Mutating a minibinder against RimM

The target is the bacterial ribosome maturation factor RimM.

Target sequence: MELLIAGKVLGSHNLKGEVKVISDLDNIEVLVGNKVILELADSQQKLLTIKKIEHLVANKWIFSFEEIKNKQDTIEIRNANIKVRRDIVGIGEDEYLVSDMIGFKVYDVKGDEYLGEITEIMDTAAHDIYVIESEEFETMIPDVDVFIKNIDFENRKMLVDTIEGMKESKVKK

Starting binder sequence: SRRERINEEFLRFAEELIERVRRENPGISEAMIRLLELRAHRIIRRYPEATLEEYKAKFEEFVRERQ

All structures and binding effects here come from computation, not measurement.

1. If histidine 41 to tyrosine and arginine 42 to glutamine go into the binder, is the complex more or less stable? More stable, by prediction, and this variant becomes the incumbent. Tyr41 lies against the target's Met122, Thr124 and Ile129, as histidine did, and its larger ring may cover that mostly nonpolar patch better. Gln42 gives up arginine's salt bridges to target Glu138 and Glu168, but still touches Met140 and hydrogen-bonds to the Gly165 backbone. Neither mutation can be credited alone.

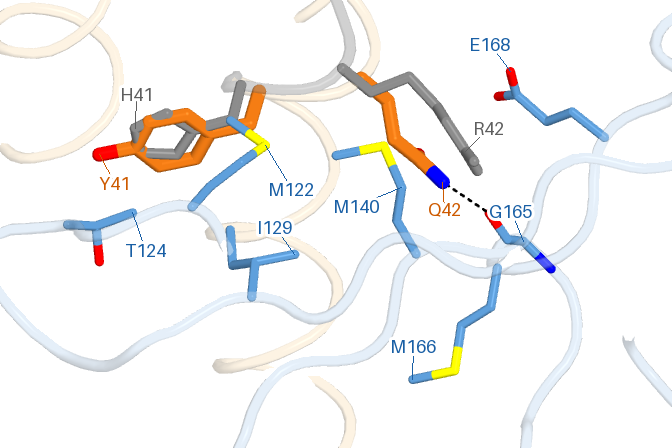
Histidine 41 to tyrosine and arginine 42 to glutamine, with old side chains gray, new ones orange, and target residues including Met122, Ile129 and Met140 blue. Each close-up shows one of several predicted models, with close polar atoms joined by dashes; a bond that most other predictions lack is treated as absent in the text.

2. Would leucine 38 to tryptophan help or hurt the interaction? It is predicted to hurt. Leu38 sits among the target's hydrophobic Ile129, Met140, Pro142 and Met166. Tryptophan keeps these neighbors, adding Ile141 and a hydrogen bond to the Met140 backbone. However, binder Ala31 and Arg34 lose target Phe147, and binder Leu35 loses target Gly165, suggesting that the bulky ring displaces the binder's second helix.

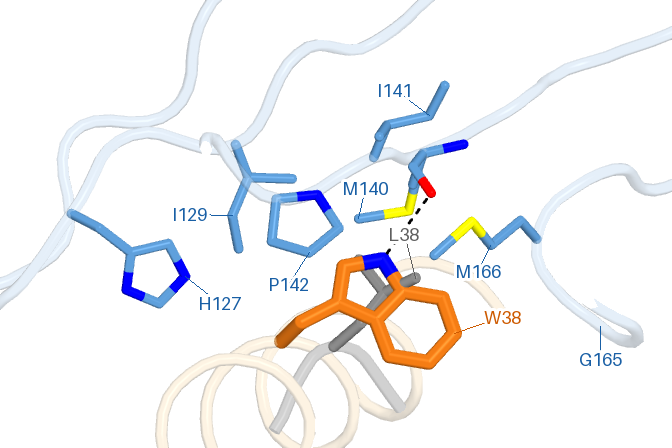
Leucine 38 to tryptophan, with target Ile129, Met140, Ile141, Pro142 and Met166.

3. How would leucine 38 to methionine plus arginine 39 to lysine change the interaction? Hardly at all, the prediction says. Met38 meets the same hydrophobic cluster, while Lys39 keeps the salt bridge to target Glu168 and bonds to the Gly165 backbone. Gains and losses may cancel: binder Gln42 loses its own bond to that backbone, and binder Arg34 trades target Phe147 for His127 and Pro142.

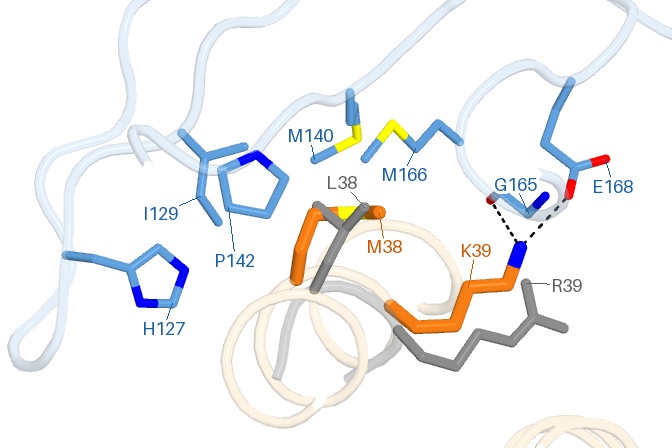
Leucine 38 to methionine and arginine 39 to lysine, with target Met140, Gly165 and Glu168.

4. With glutamate 8 to alanine and arginine 39 to lysine, is the complex more or less stable? About equally stable, as modelled. Position 8, in the first helix, has no lasting target contact either way, and lysine preserves the positive charge that pairs with target Glu168.

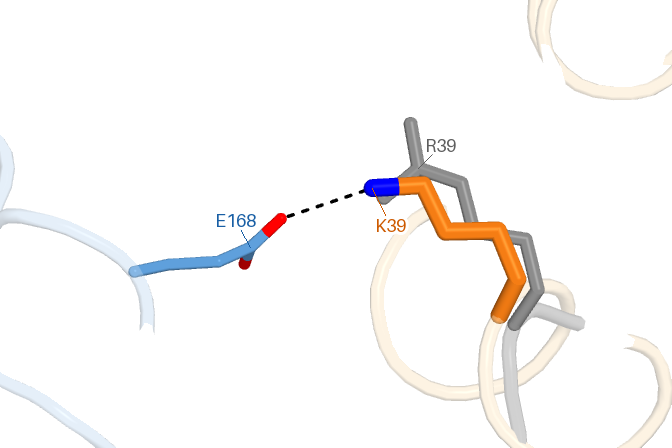
Arginine 39 to lysine, with target Glu168.

5. Would leucine 38 to methionine with glutamate 60 to isoleucine help or hurt? The pair is expected to hurt. Met38 keeps leucine's partners, and position 60, in the third helix, stays off the target. Binder Arg34 and Leu35 lose target Phe147 and Gly165, respectively, but they also do so in variant 3, so the contacts don't fully explain the decline.

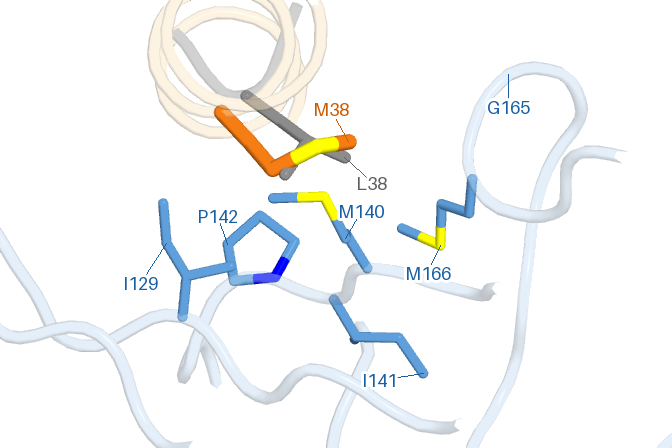
Leucine 38 to methionine, with target Ile129, Met140, Pro142 and Met166.

6. How would leucine 38 to methionine with phenylalanine 59 to tyrosine change binding? The prediction is weaker binding. Met38 again occupies the hydrophobic cluster, and the same Phe147 and Gly165 contacts on the target disappear. Neither ring at third-helix position 59 engages RimM, so any effect of the added hydroxyl is probably indirect.

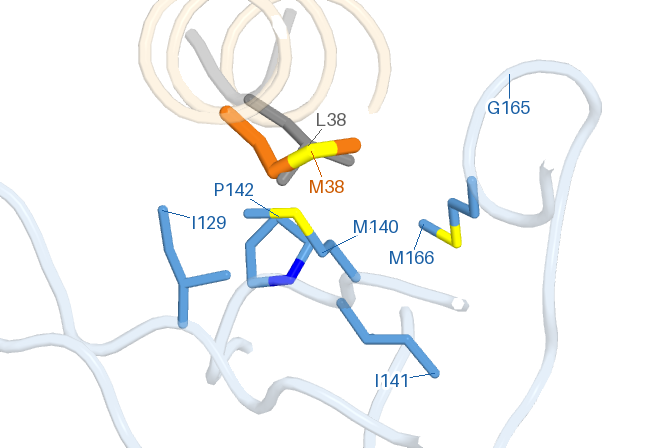
Leucine 38 to methionine, with target residues including Met140, Pro142 and Gly165.

7. If the binder takes arginine 39 to lysine and alanine 40 to proline, does the complex gain or lose stability? It gains predicted stability, and both mutations join the incumbent. Lys39 retains the salt bridge to target Glu168, which binder Gln42 now also touches, and binder Arg46 bonds to the backbone of target Ser169. Position 40 makes no steady target contact before or after. Proline often bends a helix and might adjust how this one sits, but it is not tested alone.

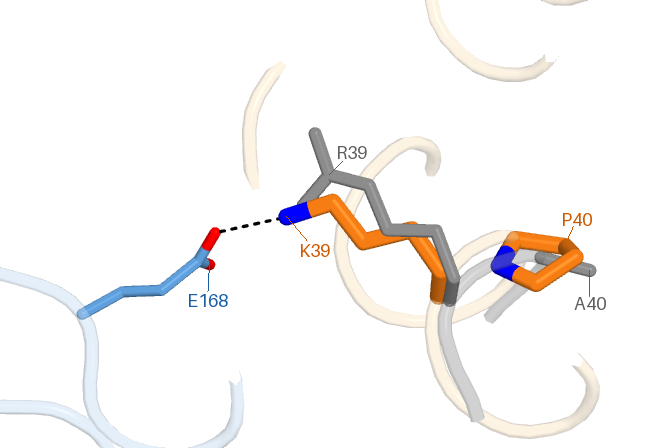
Arginine 39 to lysine and alanine 40 to proline, with target Glu168.

8. Would leucine 38 to methionine alone help or hurt this incumbent? It helps, by prediction, and is carried forward. Methionine keeps the same hydrophobic partners, and this time binder Arg34 gains target Pro142 without surrendering Phe147. Binder Lys39 takes over from Gln42 in bonding to the backbone of target Gly165. The flexible side chain may fit better with Pro40 present, since that is the only difference from variant 3.

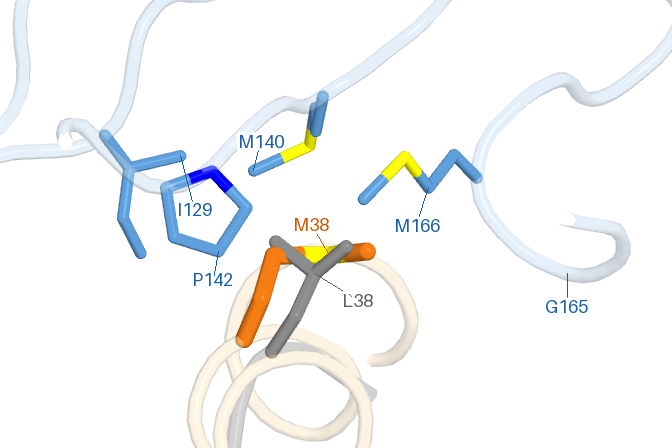
Leucine 38 to methionine, with target Ile129, Met140, Pro142, Gly165 and Met166.

9. What would alanine 31 to isoleucine and glutamine 42 to aspartate do to the interaction? They are predicted to weaken it greatly. In the incumbent, Ala31 rests on target Phe147, while Gln42 touches target Met140 and Glu168 and bonds to the Met166 backbone. The variant cannot be placed reliably on RimM, so its contacts are unknown. Isoleucine may crowd Phe147, or aspartate may be repelled by target Glu138 and Glu168.

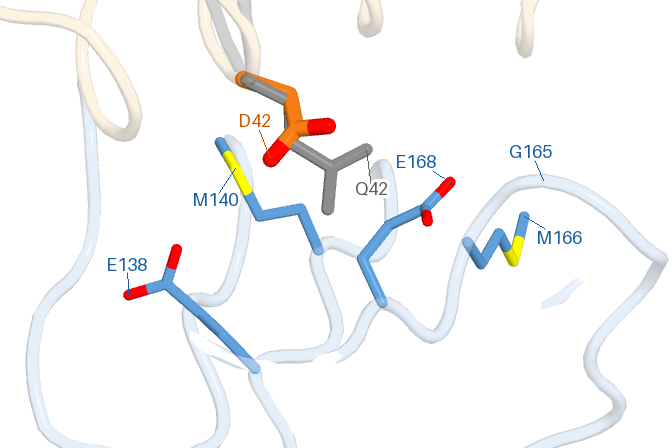
Glutamine 42 to aspartate, with target Glu138, Met140, Met166 and Glu168.

10. Do glutamate 4 to methionine and methionine 32 to histidine make the complex more or less stable? Computed stability is about the same, so the incumbent stays. Neither position holds a target contact before or after, even though 32 lies on the binding helix.

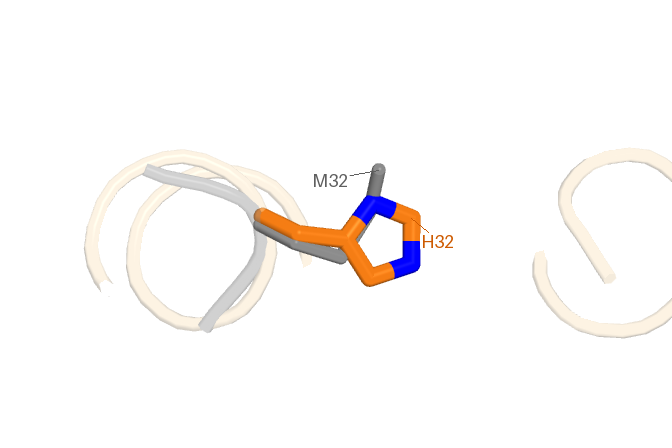
Methionine 32 to histidine, with no target residue near enough to draw.

11. Would phenylalanine 59 to tyrosine alone help or hurt? Neither, really, in the prediction. Both rings stay off the target. Tyrosine is tolerated here, although the changed background leaves its role in variant 6 unsettled.

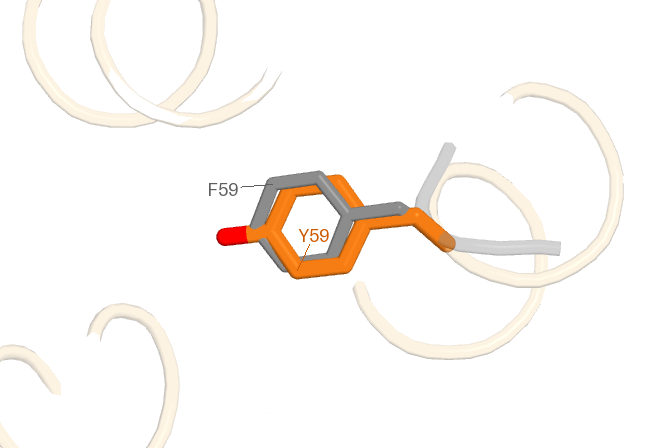
Phenylalanine 59 to tyrosine, with no target residue close by.

12. How would isoleucine 18 to valine and methionine 32 to histidine change binding? They are expected to leave it much as it is. Valine trims a first-helix side chain that does not engage RimM, and His32 again finds no steady partner there.

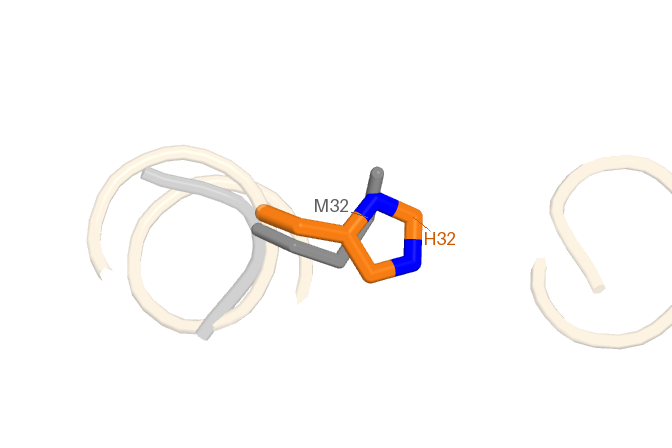
Methionine 32 to histidine, with no target residue in view.

13. With only glutamate 60 to isoleucine, is the complex more or less stable? About equally stable, as computed. Replacing a charge with a hydrophobic group here neither makes nor breaks a lasting target contact.

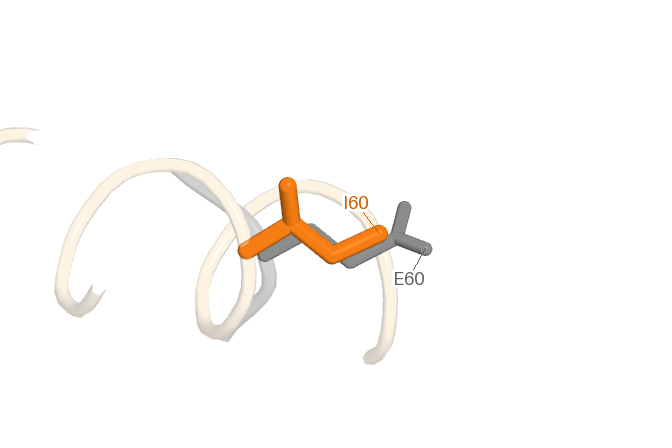
Glutamate 60 to isoleucine, with no target residue nearby.

14. Would glutamate 8 to alanine and glutamate 15 to proline help or hurt? Neither, according to the prediction. Proline can disrupt a helix, but both positions are in the first helix and remain outside the interface.

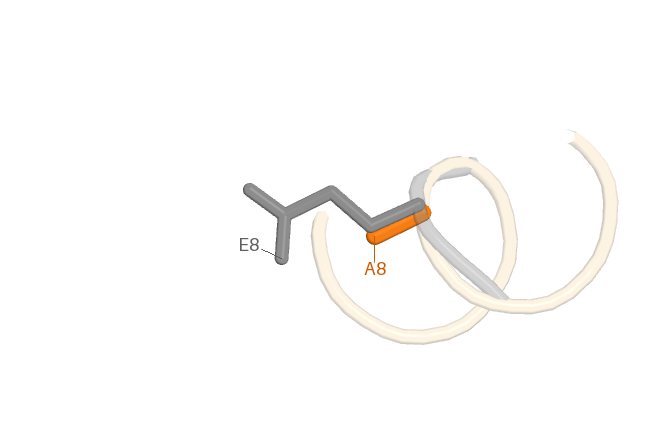
Glutamate 8 to alanine, with no target residue close enough to show.

15. How would arginine 2 to glutamate and glutamate 49 to aspartate affect the interaction? No real change is predicted. One reverses a charge in the first helix and the other shortens a loop side chain, with no persistent target contact before or after.

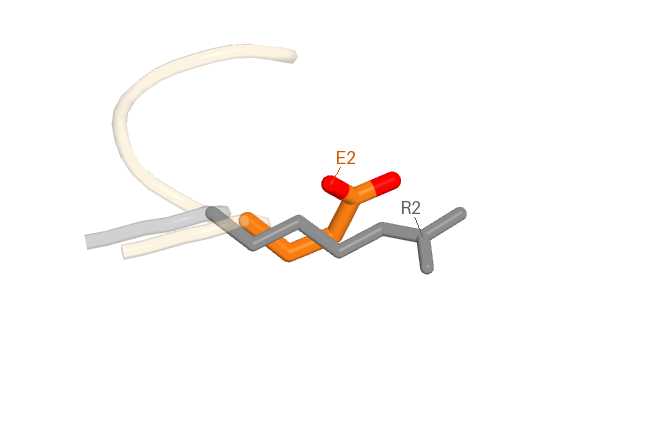
Arginine 2 to glutamate, with no target residue in range.

16. Does glutamate 15 to proline alone raise or lower the complex's stability? Modelled stability stays about level. Position 15 remains off the target, and binder Arg46 stops resting against target Glu168 at no evident cost.

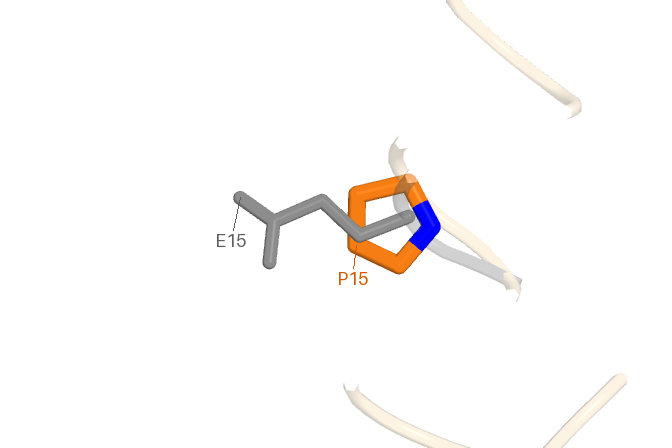
Glutamate 15 to proline, with no neighboring target residue to draw.

17. Would glutamate 37 to arginine and phenylalanine 62 to methionine help or hurt? They hurt predicted binding badly. Glu37 hydrogen-bonds to target His127, whereas arginine only grazes Ala126. Phe62, in the third helix, rests on target Gly165, a contact methionine fails to keep. Binder Arg34 also loses target Phe147. New contacts, including a salt bridge from binder Arg46 to target Glu168, apparently cannot compensate, and either mutation or both could be responsible.

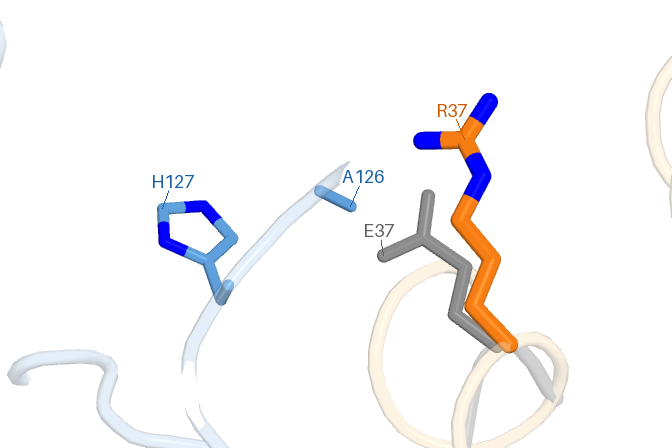
Glutamate 37 to arginine, with target Ala126 and His127.

The best design is variant 8, predicted to bind far better than the start. It carries leucine 38 to methionine, arginine 39 to lysine, alanine 40 to proline, histidine 41 to tyrosine and arginine 42 to glutamine.

Final sequence: SRRERINEEFLRFAEELIERVRRENPGISEAMIRLLEMKPYQIIRRYPEATLEEYKAKFEEFVRERQ

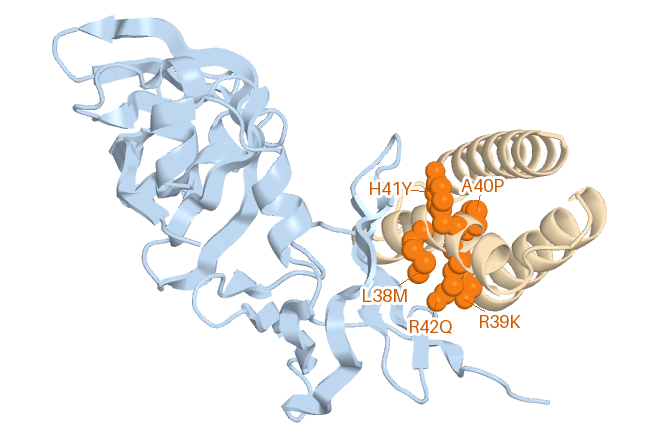
The final complex, with the target pale blue, the binder pale orange and side chains that differ from the start as orange spheres.

The predictions favor a binder whose second helix covers RimM's hydrophobic patch and pairs with the acidic residues around it. Position 38 suits a medium-sized nonpolar side chain against target Ile129, Met140, Pro142 and Met166, with methionine preferred over leucine once Lys39 and Pro40 are present. Tyr41 and Gln42 are favored as a pair, placing a ring on target Met122 and Ile129 and a neutral amide by the Met166 backbone.

The best design also keeps a positive charge at 39 for target Glu168, while binder Arg45, never varied, pairs with target Glu120, Glu133 and Glu138. Other contacts that look worth preserving are binder Ala31 and Arg34 on target Phe147, binder Glu37 on target His127, and binder Leu35 and Phe62 on target Gly165.

The predictions argue against tryptophan at 38, and strongly against Ile31 with Asp42 or Arg37 with Met62. Mutations away from the interface mostly leave predicted binding unchanged.